# Reshaping a nanobody against the sulfurtransferase TusC

Our target was the sulfurtransferase TusC from Halomonas: MLPTTLIVLRHSPHCGRWLAEGLDLALVSAVFGQEVKLLFMGQGIFGLIQNQHDAVGQPLSTSAVLDTVGMYGINELLVPKSDLISLGIDQNDLMVDVSVIDDAKVRAYLANAGHVLTF

Our starting binder was this nanobody, numbered sequentially along its chain: QVQLQESGGGLVEAGGSLRLSCLGSGLFGSLKAVGWFRQAPGKEREFVASIIFVGGITNYADSVKGRFTISRDNAKNTVYLQMSSLKPEDTAVYYCAGVTRDFELVWGQGTQVTVSS

Every structure and every shift in binding you will meet here was predicted by computer, and none was measured at the bench.

## 1. Positions 32, 52 and 99

We began with K32→R, I52→L and V99→L in the binder, and the predicted effect on binding was a large impairment. Originally, K32 formed a salt bridge with the target's D24, I52 lay against its L25 and V28, and V99 met its V28, V31 and F32. The substitutions looked mild, yet the variant could not be placed reliably, which left the cause open. The starting design remained our incumbent, the best so far.

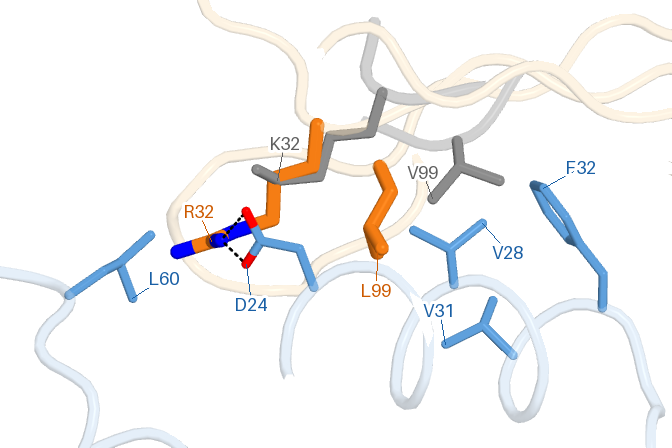
Binder changes V99→L and K32→R near target D24, V28, V31 and F32, with old side chains gray, new ones orange and target residues blue. In every panel, a dashed line is a polar contact in that particular model; the text goes by what most predictions agree on, which may be fewer bonds.

## 2. Positions 32, 52, 59 and 103

Put simply, K32→L, I52→L, N59→Y and F103→S were predicted to make the binder stick much less tightly. No trustworthy arrangement emerged. Leucine could not supply the charge that had paired with target D24, and serine lacked the ring that had rested on target L27, V28 and Y72. Either loss might have mattered.

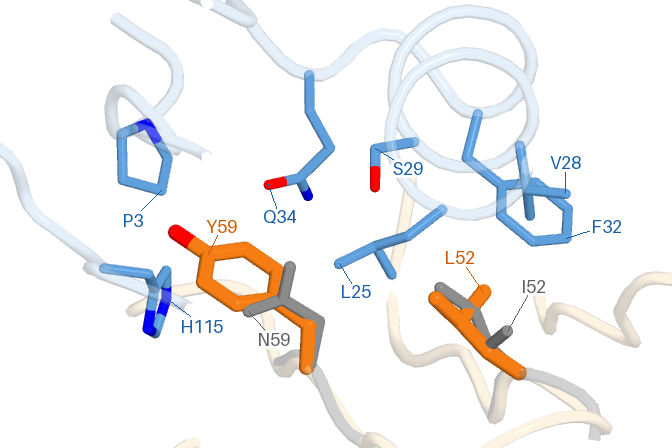
I52→L and N59→Y, laid onto the earlier pose, near target L25, V28, Q34 and H115.

## 3. Positions 33, 103 and 104

Following A33→G, F103→Y and E104→Q, predicted affinity increased over the incumbent's. Look at the tyrosine: it kept the ring's contacts with target L27, V28 and Y72, and added packing and a hydrogen bond with target D24. A hydroxyl suits an acidic neighbor, so this was my favored explanation, though the changes came together. G33 only grazed target F32, where alanine had nestled, and position 104 made no lasting contact either way. We carried all three forward.

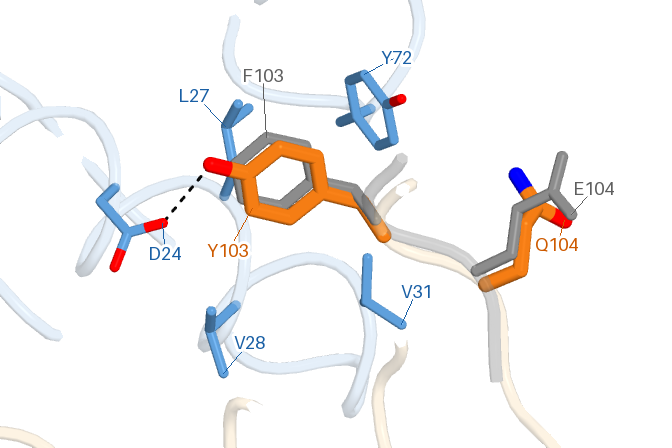
F103→Y and E104→Q, with target D24, L27, V28, V31 and Y72.

## 4. Positions 33, 50 and 58

Under G33→K, S50→T and T58→A, expected affinity went sharply down, and the binder's placement became uncertain. In the incumbent, S50 touched target F32 and hydrogen-bonded to target Q34, while T58 had no steady partner. A long, charged lysine at 33, beside that same phenylalanine, may have been hard to accommodate.

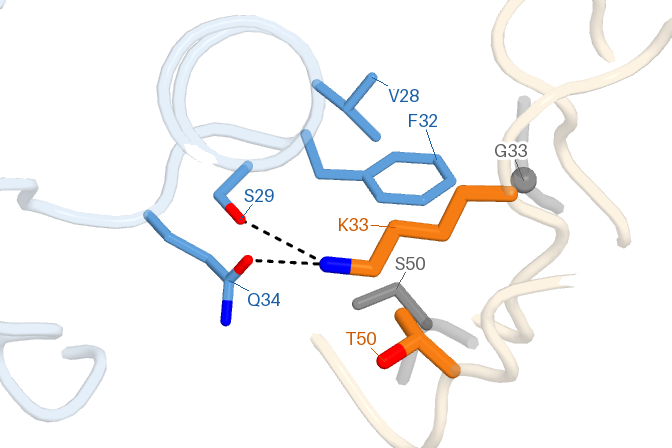
G33→K and S50→T, with target V28, S29, F32 and Q34.

## 5. Positions 33, 59 and 103

Next came G33→D, N59→I and Y103→D, which the model read as a severe setback for binding. Without a dependable complex, I could reason only from the incumbent. Its N59 hydrogen-bonded to target Q34 and H115, something an isoleucine side chain cannot do. The aspartates would have put negative charge beside the target's oily F32 and acidic D24, both plausibly unwelcome.

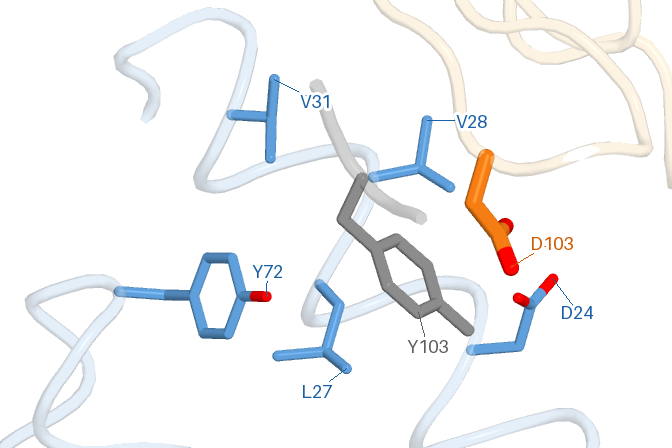
Y103→D, laid onto the earlier pose, among target D24, L27, V28, V31 and Y72.

## 6. Positions 32, 33 and 57

With K32→Q, G33→S and I57→A, the binder was expected to hold on far more loosely. Again, its position was unresolved. Glutamine could not reproduce the salt bridge to target D24, and alanine offered little of the hydrocarbon that I57 had laid against target L25 and L117. We may have weakened an electrostatic anchor and a hydrophobic one at once.

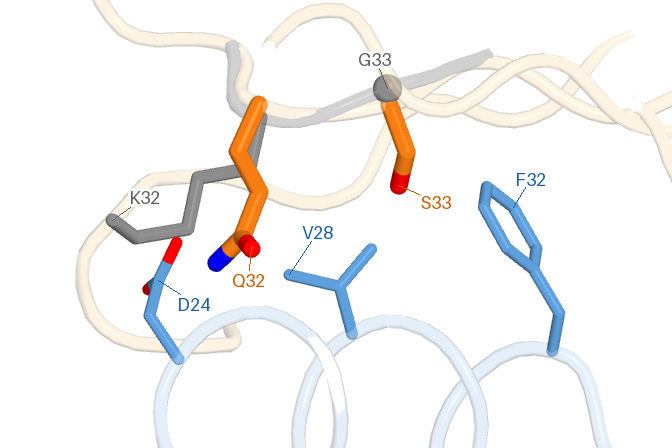
K32→Q and G33→S, laid onto the earlier pose, beside target D24, V28 and F32.

## 7. Positions 35, 52, 103 and 105

Measured against the incumbent's prediction, computed affinity after G35→S, I52→V, Y103→V and L105→Y decreased steeply. The model found no convincing fit. Valine shortened the side chain at 52, which had reached target L25, V28 and S29, and removed both ring and hydroxyl at 103. Meanwhile, a bulkier tyrosine replaced the leucine lying against target V31 and F32. Any of these could have spoiled the packing.

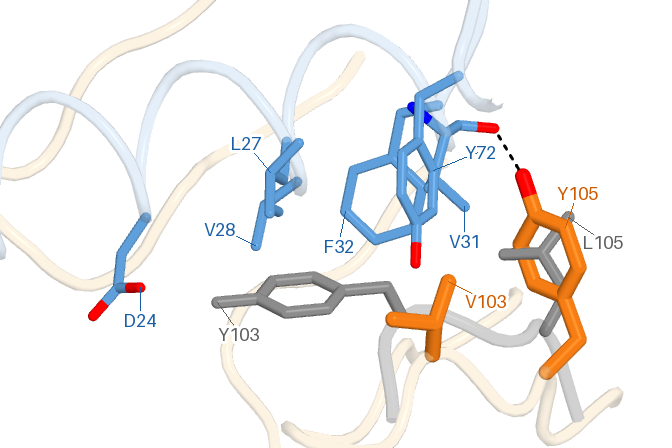
Y103→V and L105→Y, with target D24, L27, V28, V31, F32 and Y72.

## 8. Positions 35, 58, 59 and 103

Under G35→Y, T58→V, N59→A and Y103→F, predicted affinity fell a long way, with no credible docking to inspect. Phenylalanine at 103 had been compatible with docking in the starting design, so I suspected the other changes more. G35 had skimmed target F32, perhaps leaving no room for a ring, and alanine gave up the side chain that bonded to target Q34 and H115.

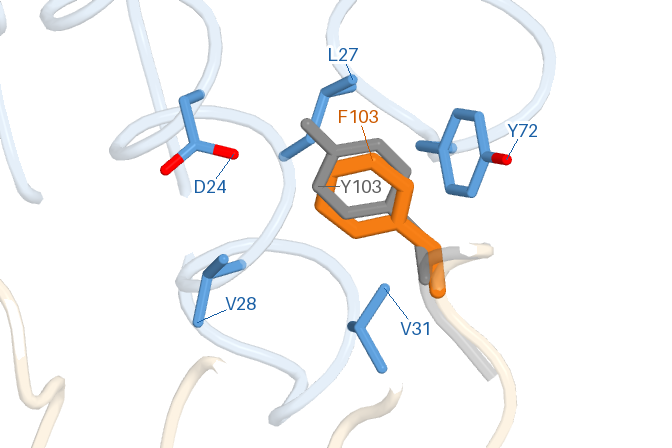
Y103→F, laid onto the earlier pose, near target D24, L27, V28, V31 and Y72.

## 9. Positions 32, 52 and 103

We then had K32→R, I52→L and Y103→F: a probable impairment, by the computation. Here we could see the new contacts. Arginine kept the salt bridge to target D24, and L52 stayed on target L25 and V28 while trading S29 for F32. Phenylalanine retained its hydrophobic neighbors but lost the hydrogen bond to D24, and neither it nor the arginine packed closely against that residue. A poorer grip there might explain the decline.

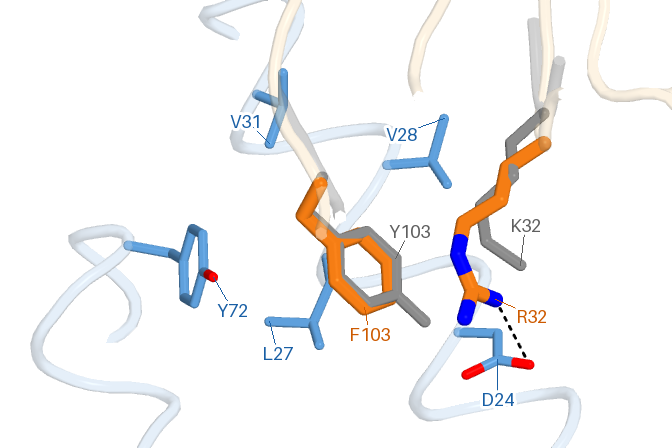
Y103→F and K32→R, with target D24, L27, V28, V31 and Y72.

## 10. Positions 32, 97 and 103

In short, K32→V, A97→L and Y103→V left the modelled binder clinging much less tightly. Both valines lost contact with target D24, so the salt bridge and hydrogen bond vanished together, and V103 also let go of target V28. L97 did settle against target F32, which alanine had only brushed, but the binder's L105 lost its hold there. The added bulk apparently could not make up for these losses.

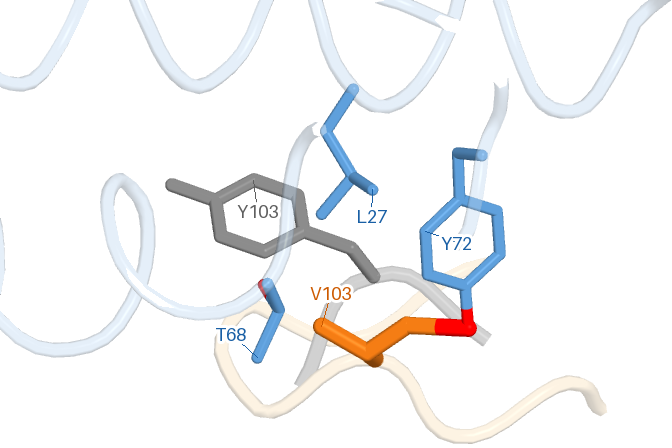
Y103→V, with the old binder laid onto the new pose, near target L27, T68 and Y72.

## 11. Positions 34, 57, 99 and 105

After V34→G, I57→F, V99→I and L105→P, predicted affinity dropped far below the incumbent's. I99 kept the valine's partners, and F57 held target L25 while exchanging L117 for F119. Proline stayed on target V31 but lost F32. Those shifts hardly explained so large a fall. Perhaps glycine at 34, still scarcely touching the target, and proline at 105 unsettled the binder's own backbone.

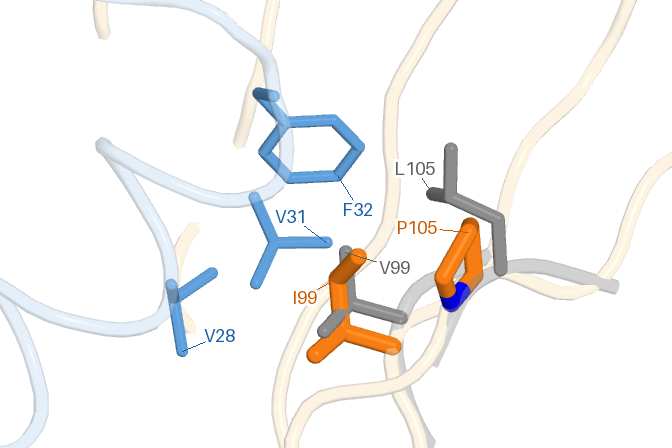
V99→I and L105→P, with target V28, V31 and F32.

## 12. Positions 54, 55, 57 and 101

Under V54→L, G55→L, I57→V and R101→P, expected affinity went up. Positions 54 and 55, in CDR2, had lacked steady partners; now L54 lay against target E21 and L55 against target F119. The smaller V57 preserved contact with target L25 and L117, and position 101 remained without a regular contact. Leucine suits an aromatic neighbor and can also cover a glutamate's carbon stalk, so a broader interface was a plausible reason. All four changes passed into the new incumbent.

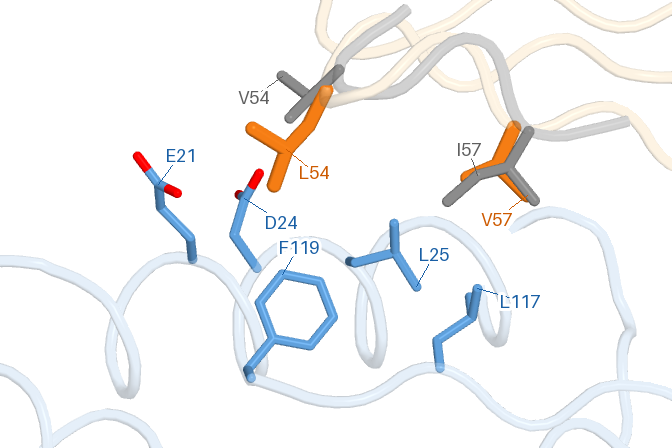
I57→V and V54→L, with target E21, D24, L25, L117 and F119.

## 13. Positions 35, 52 and 97

For G35→D, I52→R and A97→M, the forecast was a heavy loss of binding, and no reliable complex was obtained. I52 had covered the largely nonpolar patch of target L25, V28 and S29, while G35 and A97 sat at the fringe of target F32. Burying charges there would probably be costly, and methionine may have added crowding.

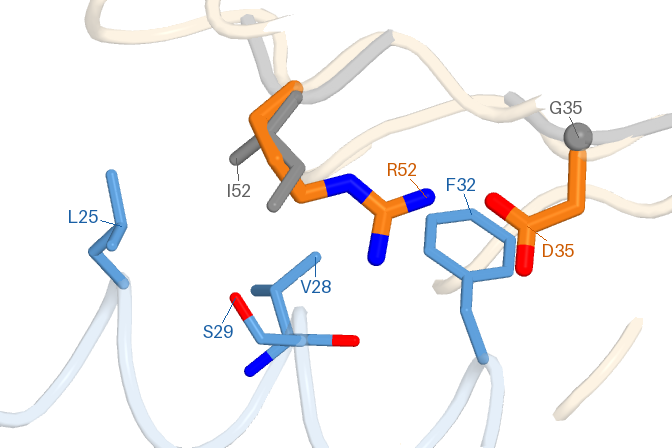
I52→R and G35→D, laid onto the earlier pose, near target L25, V28, S29 and F32.

## 14. Positions 32, 33 and 54

Simply stated, K32→F, G33→L and L54→N were predicted to loosen the binder's hold greatly. We could not tell where it sat. The changes removed the charge facing target D24, added bulk beside target F32 and replaced the leucine touching target E21. Lysine, serine, aspartate and leucine at 33 had now all accompanied steep losses, though always alongside other changes.

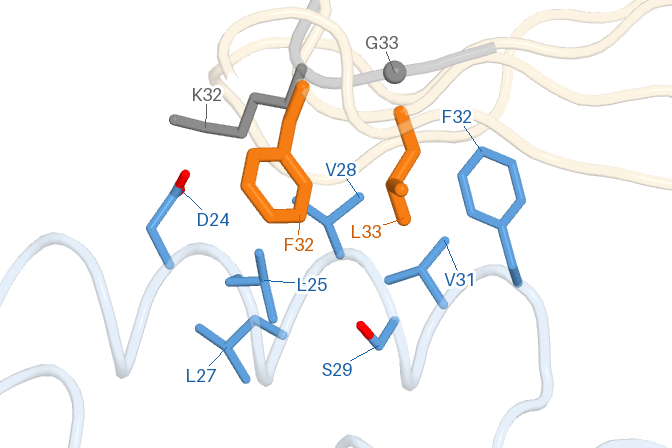
K32→F and G33→L, laid onto the earlier pose, near target D24, V28 and F32.

## 15. Positions 32, 99 and 103

Relative to the incumbent, computed affinity decreased following K32→R, V99→S and Y103→F. Arginine preserved the lysine's contacts, but F103 lacked the hydrogen bond to target D24. The small, polar S99 kept only target F32, giving up V28 and V31. Elsewhere, the binder's V57 moved from target L25 to H115, which also gained a backbone hydrogen bond with binder T58. That seemingly did not offset the thinner coverage of the target's helix.

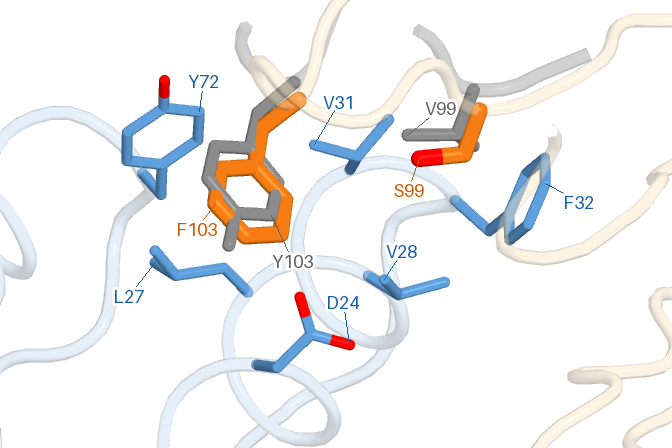
Y103→F and V99→S, with target D24, L27, V28, V31, F32 and Y72.

## 16. Positions 54, 55, 100 and 103

Under L54→A, L55→G, T100→N and Y103→F, predicted affinity went down. Trimming the leucines erased their contacts with target E21 and F119, while position 100 had no stable partner before or after. F103 gained a backbone hydrogen bond to target Y72 but lost the tyrosine's bond to target D24. The result fitted the idea that the leucines and hydroxyl helped, without separating their contributions.

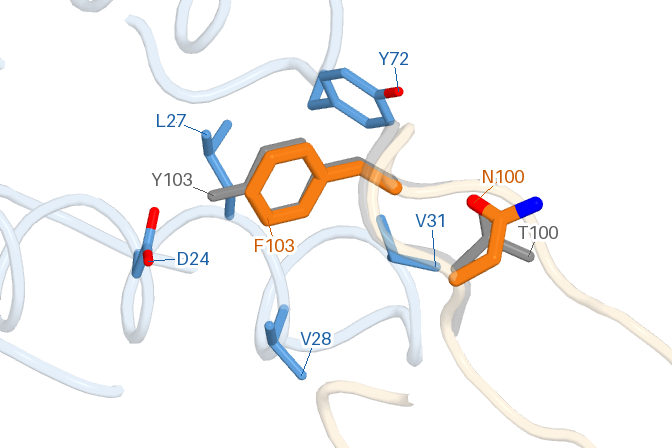
Y103→F and T100→N, with target D24, L27, V28, V31 and Y72.

## What the predictions favored

The best design overall came from step 12 and carried A33→G, V54→L, G55→L, I57→V, R101→P, F103→Y and E104→Q. It was predicted to bind far better than the start, with moderate confidence in the modelled interface.

Here is its sequence: QVQLQESGGGLVEAGGSLRLSCLGSGLFGSLKGVGWFRQAPGKEREFVASIIFLLGVTNYADSVKGRFTISRDNAKNTVYLQMSSLKPEDTAVYYCAGVTPDYQLVWGQGTQVTVSS

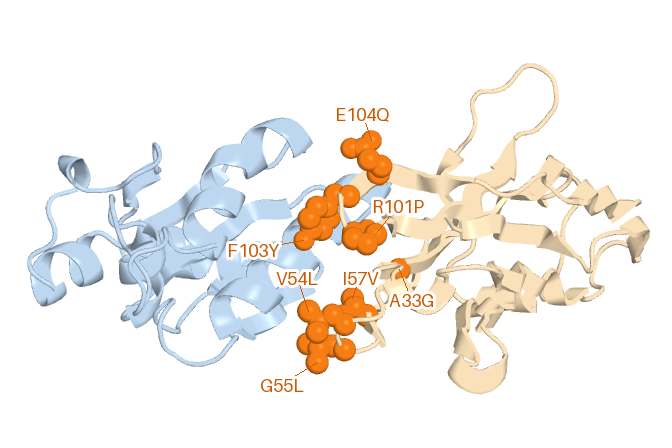
The whole final complex, with the target pale blue, the binder pale orange and side chains that differ from the start as orange spheres.

So what did this target want? The predictions favored hydrophobic cover over its helical L25, L27, V28, V31 and F32, supplied by the binder's I52, V99, Y103 and L105, with F37 and S50 also meeting F32. They favored polar partners for target D24: a positive lysine at binder position 32 and a tyrosine hydroxyl at 103. Around the edge, they favored leucines at 54 and 55 reaching target E21 and F119, a modest aliphatic residue at 57, and N59 hydrogen-bonding to target Q34 and H115.

They disfavored designs that removed the charge at binder position 32, stripped the ring or hydroxyl from 103, shrank 99, or put bulk or charge at 33, 35 and 97, beside target F32. Since every step combined several changes, take these as inferences about what to keep and what to avoid.